# Minibinder mutations at a gamma-glutamylcyclotransferase interface

The target is a bacterial gamma-glutamylcyclotransferase.

Target sequence: MYRYFAYGSVLSLRHLAEWAAEHGVDARVFAQGTPAILRGYELSFDVESKFWGGRVANLREREGGAVHGVLFEIPEEAKEAVSRKEGVATGLSQEIGVAVEVAGKPPIAAHAFVARPERRGAPGAPSARLMGYLIEGARERGLPQAWIEELSRHAASAAPAQAPAGSALKLGLKR

Starting binder sequence: VRLTREQVIAEYRRRLEAVRAAGAGDAKLLLQIFIIAAAVAQEFQEANPDDDDGADELHFYFTGR

Modelled complex:
Amino acid sequence: MYRYFAYGSVLSLRHLAEWAAEHGVDARVFAQGTPAILRGYELSFDVESKFWGGRVANLREREGGAVHGVLFEIPEEAKEAVSRKEGVATGLSQEIGVAVEVAGKPPIAAHAFVARPERRGAPGAPSARLMGYLIEGARERGLPQAWIEELSRHAASAAPAQAPAGSALKLGLKR
Amino acid sequence: VRLTREQVIAEYRRRLEAVRAAGAGDAKLLLQIFIIAAAVAQEFQEANPDDDDGADELHFYFTGR
Repeated sequence: MYRYFAYGSVLSLRHLAEWAAEHGVDARVFAQGTPAILRGYELSFDVESKFWGGRVANLREREGGAVHGVLFEIPEEAKEAVSRKEGVATGLSQEIGVAVEVAGKPPIAAHAFVARPERRGAPGAPSARLMGYLIEGARERGLPQAWIEELSRHAASAAPAQAPAGSALKLGLKR
Repeated sequence: VRLTREQVIAEYRRRLEAVRAAGAGDAKLLLQIFIIAAAVAQEFQEANPDDDDGADELHFYFTGR
């Protein structure tokens, strides 16, 4: 098993269902996971995405910080798919080794993904659409209310919501 | 010669359908989505070197990241 700690859009079952339907595939590898905490980090919003209409979630080191997410147990045959989904092969992201906390257990060694340093830009407003999925995902996955409130504070600073880019309206991507 | 985003999406769908027609199971199909998505996004970037963010935006679109 490959242990994957996620903190982004993959937490949202609604987002996963929309994505799976659009591509005619099964995303069950992400259907179930365990709430987990990554300490020593905080969410950062320093990667811009025109597709999302704002900055996407990333991590940066922060003494005393904590990021809530989900620990997935990924079959070995799907490990490369996770790496490619996170954008390692395209140079967007890099895999890092982390230790995560799961209630009632010792720290668990896992893998997480962060933007490569050269892909980080100036920090700024997160994508409102992405924050909506993160908040939904946090609720669906049973993450603490305090984390949902922290996500809501990020969402309150978000760029004004755009209508989904033409890509979300079946027009294809128009740029 | 440039590729449009529409042409890249069509090529992605064509390649994915070829993988399905070859009888790929669900796990292989999931992997192939991301392999094909990365490949066509790179082809877009190579064809459109003055589009600063196009390949990354296609990656976000195809992968849901």

All structures and binding outcomes here are computed predictions, not experimental measurements.

## The binder's tail and the surface around target Trp19 and His23

Trial 1 applies p.Tyr12Phe + p.Phe62Ser to the starting binder, our first template (the best design so far). Binder Tyr12, in helix 1, rests against target His23 and hydrogen-bonds to it, while Phe62, in helix 3, makes backbone hydrogen bonds to target Trp19 and His23. Provided both mutations are present, the binder's hold is predicted to loosen greatly. No reliable bound structure emerges. Losing either the hydroxyl at 12 or the hydrophobic bulk at 62 could be responsible.

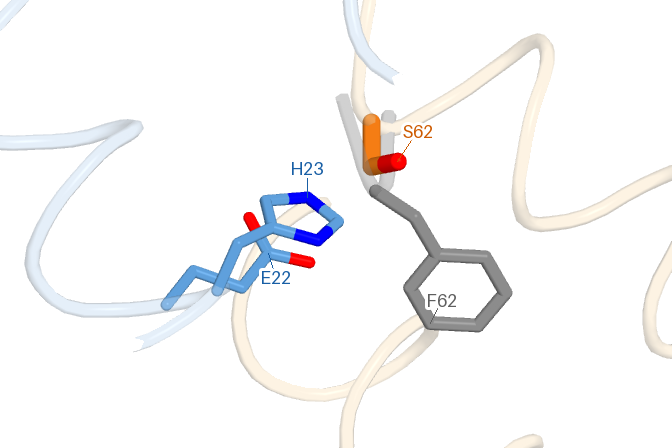
p.Phe62Ser near target Glu22 and His23, with the old side chain gray, the new one orange and target residues blue. Dashes in these pictures mark polar contacts in a single prediction; the discussion ignores those that don't recur across predictions.

Trial 2 makes p.Ile9Met + p.Phe34Lys. Binder Ile9, in helix 1, only grazes target Leu173, whereas Phe34, in helix 2, nestles among target Trp19, Ala81, Arg84 and Lys85. In the presence of this pair, predicted binding appears sharply diminished, and the binder's placement is uncertain. A lysine probably suits this partly hydrophobic, positively charged site poorly, though Met9 may contribute.

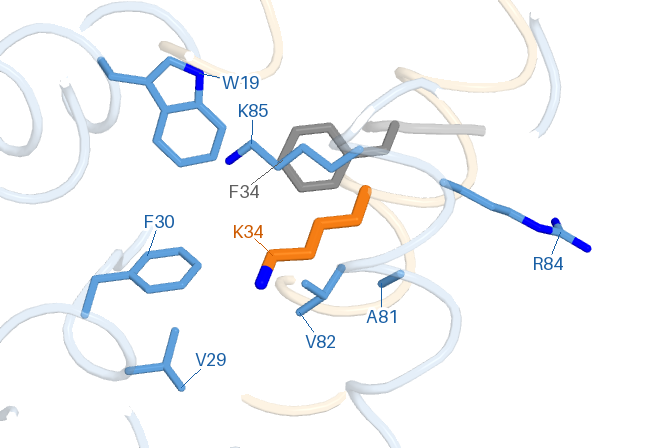
p.Phe34Lys among target Trp19, Ala81, Arg84 and Lys85.

Trial 3 changes the binder's last residue by p.Arg65Asn. The arginine forms a salt bridge with target Glu86, lies against Leu92, and hydrogen-bonds to Ser93 and the Glu86 backbone. With asparagine, computed binding comes out about equal to that of the template, which is retained. Only the residue's backbone hydrogen bond to target Trp52 survives, so the arginine's side-chain contacts may be worth less than they look.

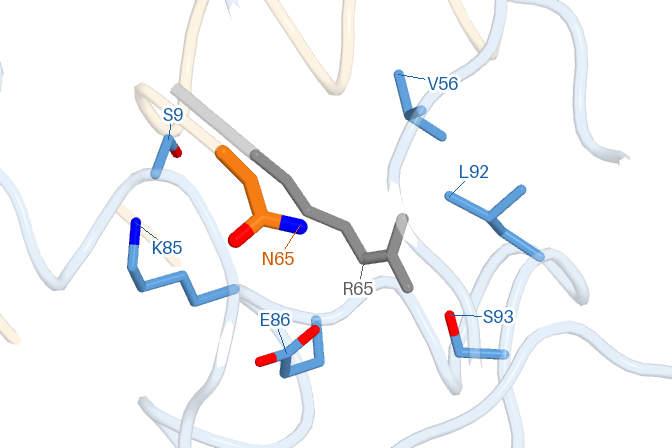
p.Arg65Asn near target Glu86, Leu92 and Ser93.

Trial 4 combines p.Tyr12Trp + p.Leu30Asp. Binder Tyr12 contacts target His23, and Leu30, in helix 2, leans on target Trp19. In this variant, the modelled bond with the target is far weaker than in the template, with no dependable pose. Burying a carboxylate against tryptophan would be costly, but the larger ring at 12 could also interfere.

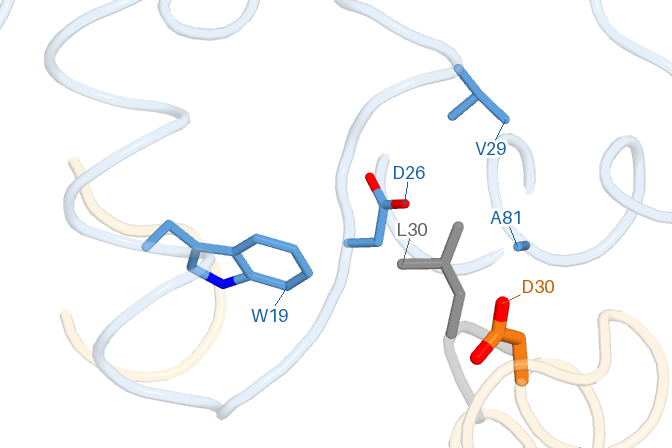
p.Leu30Asp, overlaid on the template's pose, near target Trp19, Asp26 and Val29.

Trial 5 alters the binder's Tyr12 and Phe62, both partners of target His23, by p.Tyr12Trp + p.Phe62Lys. What follows for predicted binding is severe impairment, and the complex is poorly defined. Position 62 may need a hydrophobic side chain, although the mutation shared with trial 4 could explain both results.

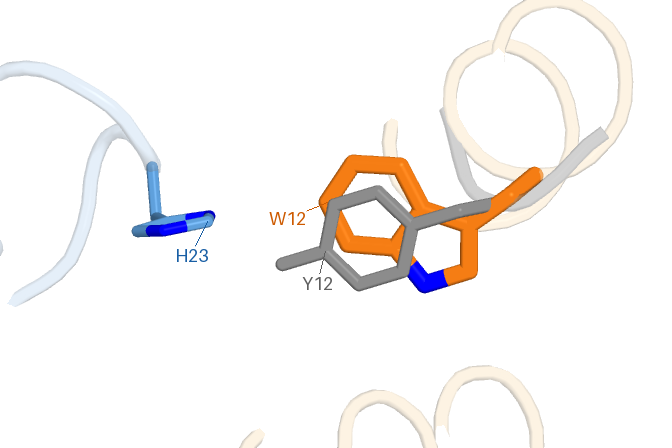
p.Tyr12Trp, overlaid on the template's pose, beside target His23.

Trial 6 introduces p.Phe62Leu + p.Thr63Ser at the end of helix 3. The binder's backbone hydrogen-bonds to target Trp19 and His23 at Phe62, and to target Lys85 at Thr63, which also presses against that lysine. Provided both mutations are present, the hold is expected to tighten, and this variant becomes the template. Those backbone bonds persist, although Ser63 gives up the packing. The binder's Arg65 backbone now reaches target Ser9, and binder Asp53 settles against target Lys50. Smaller side chains may seat the helix end better, but neither mutation can be credited alone.

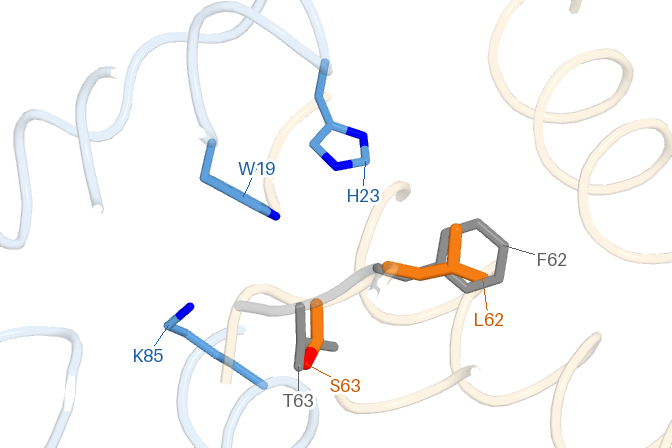
p.Phe62Leu + p.Thr63Ser beside target Trp19, His23 and Lys85.

Trial 7 tests p.Tyr12Leu + p.Arg65Tyr. Binder Tyr12 engages target His23, and Arg65 engages target Ser9, Glu86, Leu92 and Ser93. In the presence of these mutations, modelled binding appears greatly diminished, leaving no trustworthy contacts. Since position 65 tolerates asparagine, losing Tyr12 is a plausible cause, though a bulky ring might also crowd the tail.

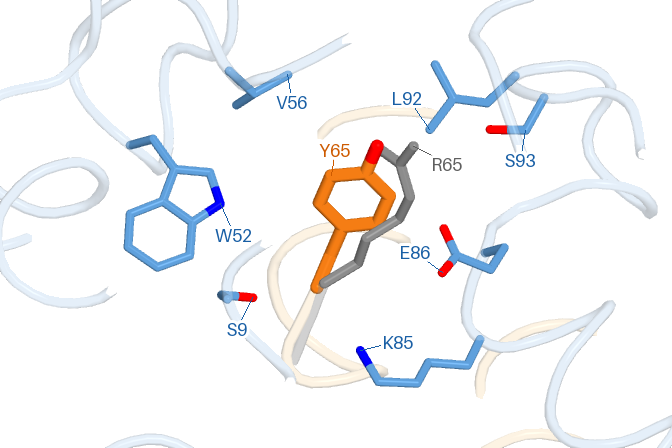
p.Arg65Tyr near target Ser9, Trp52, Glu86 and Leu92.

## Along binder helix 3 and its surroundings

Trial 8 makes p.Ile35Asp + p.Asp56Gln. Binder Ile35, in helix 2, touches target Arg84, and Asp56, in helix 3, forms a salt bridge with target Arg119. With this pair, predicted binding comes out weaker than for the template. Yet Asp35 gains a salt bridge to target Arg84, and Gln56 hydrogen-bonds to target Arg119 and the Glu48 backbone. The new polar contacts may not repay the loss of a hydrophobic side chain and the original charge pair.

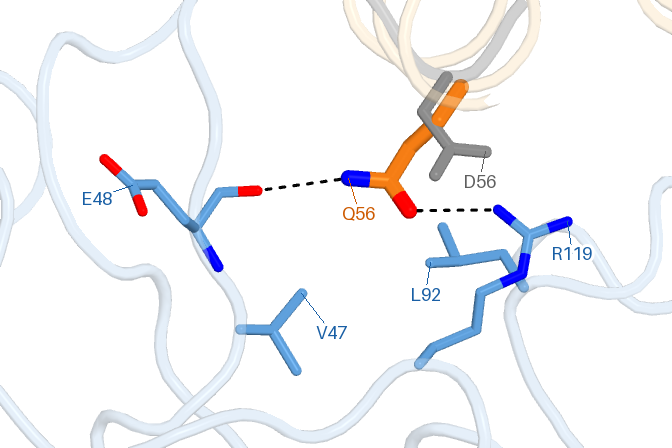
p.Asp56Gln near target Glu48, Leu92 and Arg119.

Trial 9 places p.Ser63Tyr where the binder's backbone hydrogen-bonds to target Lys85. In this variant, the computed bond with the target is much weaker than in the template. No convincing pose is found. Serine and threonine both fit here, so tyrosine is probably too large.

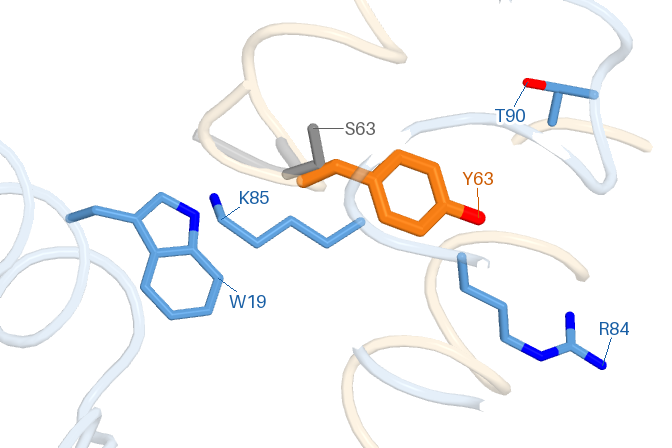
p.Ser63Tyr near target Trp19, Arg84 and Lys85.

Trial 10 changes the binder by p.His59Asn + p.Phe60Ala. His59 hydrogen-bonds to the target's Lys85 backbone, and Phe60 sits among target Ser49, Phe51, Trp52, Val56 and Leu92. What follows is a large predicted impairment of binding, without a well-defined complex. Alanine likely leaves that mostly hydrophobic patch unfilled, although the effect of Asn59 cannot be separated.

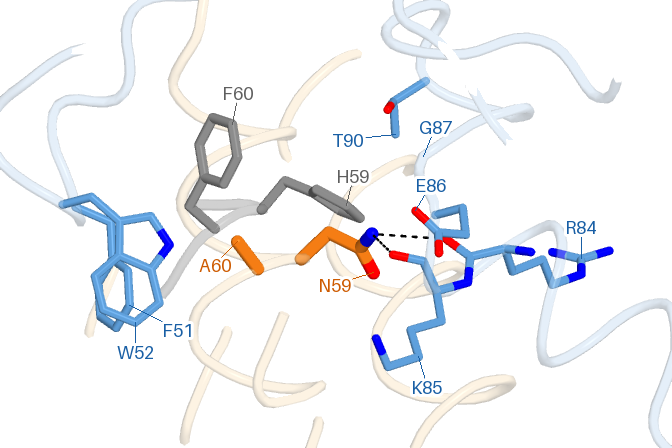
p.His59Asn + p.Phe60Ala near target Phe51, Trp52 and Lys85.

Trial 11, p.Asp53Pro, replaces a binder residue that forms a salt bridge with target Lys50. Provided proline is present, the hold is predicted to loosen drastically. The binder cannot be placed reliably. Proline removes the charge and lacks a backbone amide hydrogen, so it may also distort helix 3.

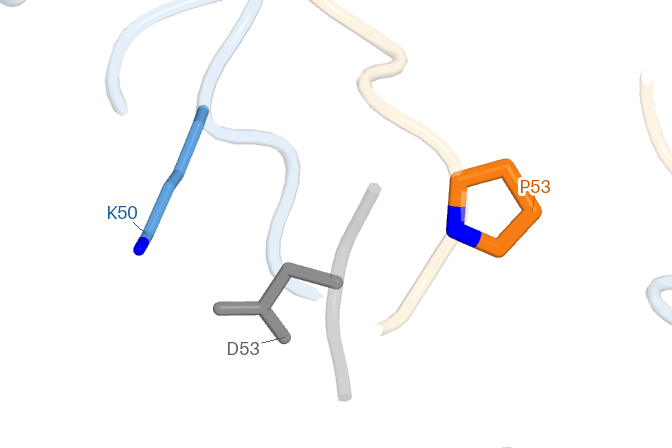
p.Asp53Pro, overlaid on the template's pose, beside target Lys50.

Trial 12 puts p.Gly64Gln just beyond helix 3, where the glycine backbone hydrogen-bonds to target Ser9 and His15. In the presence of glutamine, predicted binding appears diminished. The new contacts are uncertain, but a side chain may obstruct the close approach that glycine allows.

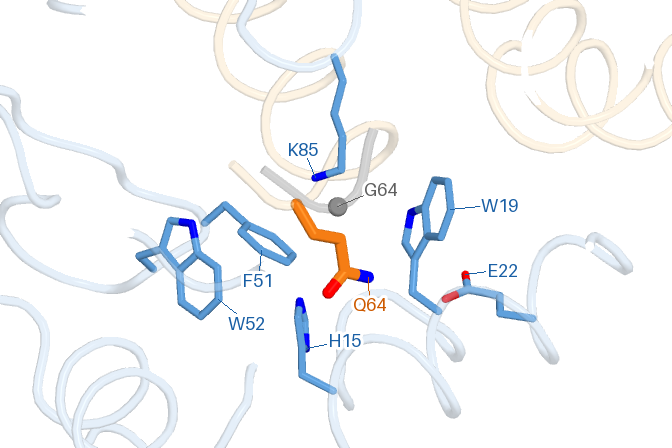
p.Gly64Gln near target His15, Trp19 and Lys85.

## Acidic binder positions and the neighbours of target Trp19

Trial 13 makes p.Asp26Arg in helix 2, where the binder's aspartate lies near a like charge, the target's own Asp26. With arginine, modelled binding comes out about level with the template, which stays. Binder Arg26 still touches that aspartate, but Leu62 loses its backbone bond to target His23. The changes may cancel, or water may already screen the repulsion.

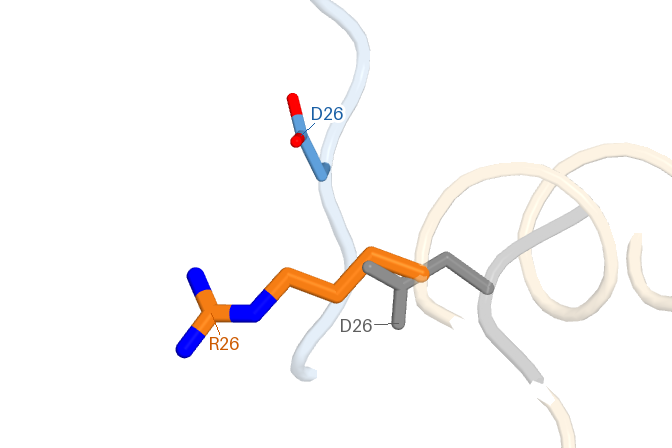
Binder p.Asp26Arg beside target Asp26.

Trial 14 pairs p.Glu6Gly + p.Leu62Arg. Binder Glu6, in helix 1, has no consistent target contact, while the Leu62 backbone bonds to target Trp19 and His23. In this variant, the predicted bond with the target is far weaker than in the template, and no clear pose results. Like serine and lysine, arginine may be too polar for position 62, although glycine could also destabilize helix 1.

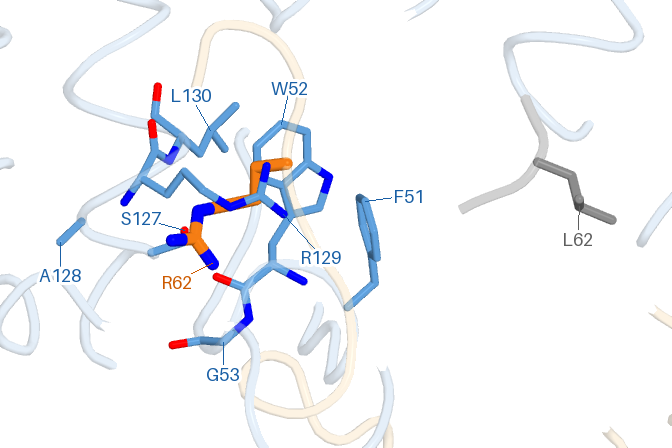
p.Leu62Arg, overlaid on the template's pose, with target Phe51, Trp52 and Arg129.

Trial 15 changes the binder by p.Asp52Gln, at a helix 3 position with no lasting target contact. What follows for predicted binding is a large enhancement, and the variant becomes the template. Gln52 now lies against target Arg119, and binder Gln45 hydrogen-bonds to the target's Thr90 backbone. The longer, neutral side chain may reach further while easing repulsion among the binder's nearby acidic residues.

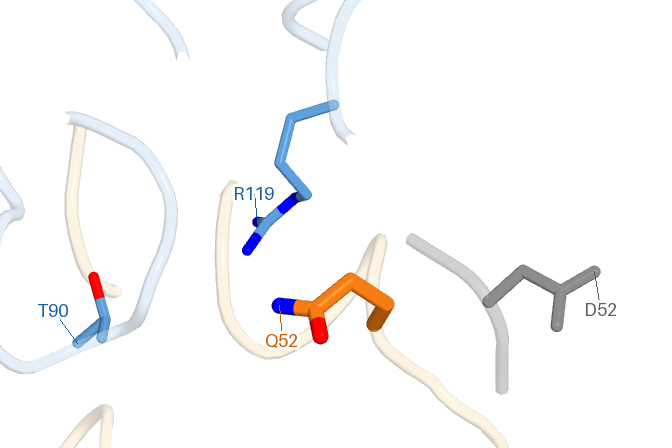
p.Asp52Gln near target Thr90 and Arg119.

Trial 16 tests p.Ile9Phe + p.Gly64Met. Binder Ile9 brushes target Leu171, and the Gly64 backbone bonds to target Ser9, His15 and Lys85. Provided both mutations are present, the hold is expected to loosen greatly. Phe9 finds no regular partner. Met64 presses against target Val10, Leu16, Trp19 and Phe30, but backbone hydrogen bonds disappear at binder positions 63 to 65. Together with trial 12, this suggests that a long side chain at 64 displaces the tail.

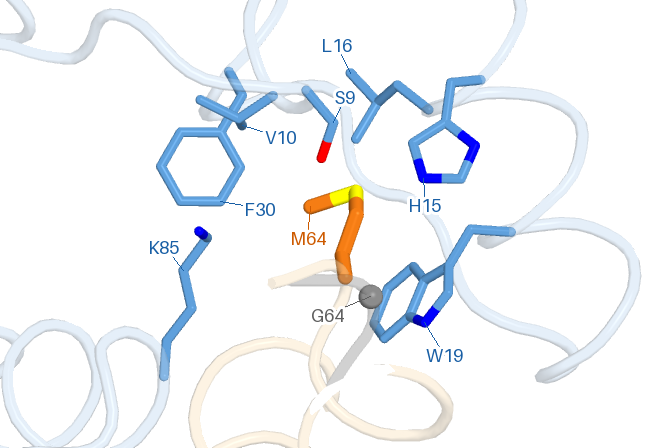
p.Gly64Met among target Val10, Leu16, Trp19 and Phe30.

Trial 17 applies p.Ile33Ser + p.Ser63Thr. Binder Ile33, in helix 2, rests on target Trp19 and Val25, and the Ser63 backbone bonds to target Lys85. In the presence of this pair, computed binding appears enhanced, and both mutations are kept. Ser33 only skims the target, while Thr63 restores packing against target Lys85 and binder Leu30 reaches target Val25. Binder Asp53 loses its salt bridge to target Lys50. The helices may settle differently, but the contacts do not clearly explain the gain or assign it to either mutation.

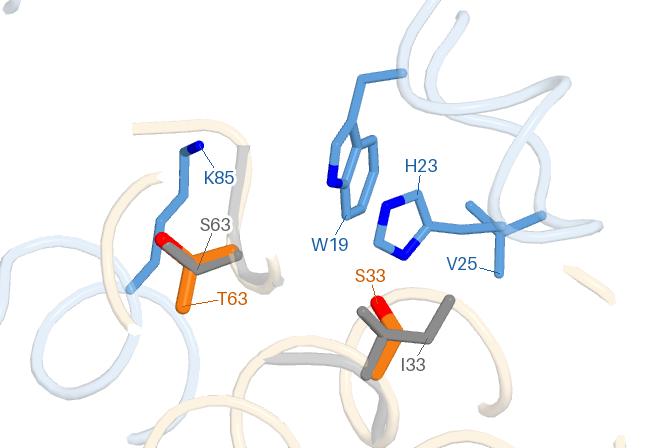
p.Ile33Ser + p.Ser63Thr near target Trp19, Val25 and Lys85.

## The interface as a whole

The best design overall comes from trial 17 and is predicted to bind far better than the start. It carries p.Ile33Ser + p.Asp52Gln + p.Phe62Leu, with position 63 back at threonine.

Final binder sequence: VRLTREQVIAEYRRRLEAVRAAGAGDAKLLLQSFIIAAAVAQEFQEANPDDQDGADELHFYLTGR

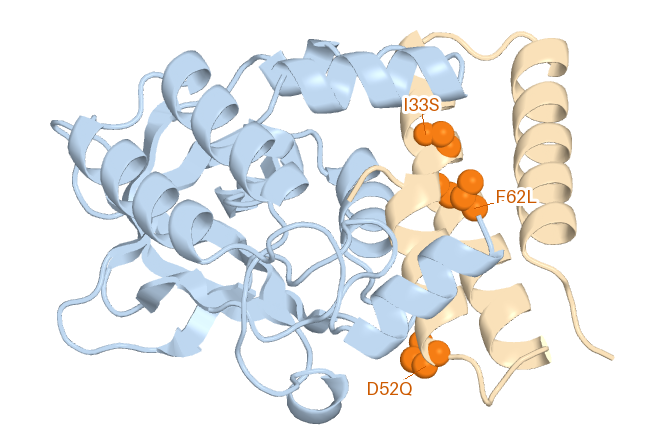
The final complex, with the target pale blue, the binder pale orange and side chains that differ from the start as orange spheres.

The predictions favor hydrophobic binder residues against the target's aromatic patches: Leu30 and Phe34 at target Trp19, and Phe60 at target Phe51 and Trp52. They also favor keeping binder Tyr12, Asp56, His59 and Leu62, although the evidence for all these positions comes from paired mutations. The clearest single gain is glutamine at 52, beside target Arg119.

Near the binder's tail, the predictions favor serine or threonine at 63 and glycine at 64, apparently to keep the backbone within hydrogen-bonding reach. Position 65 accepts arginine or asparagine, and 26 accepts either charge. The changes they disfavor are charges at 30, 34 or 62, proline at 53, and bulk at 63 or 64, even when that bulk adds contacts.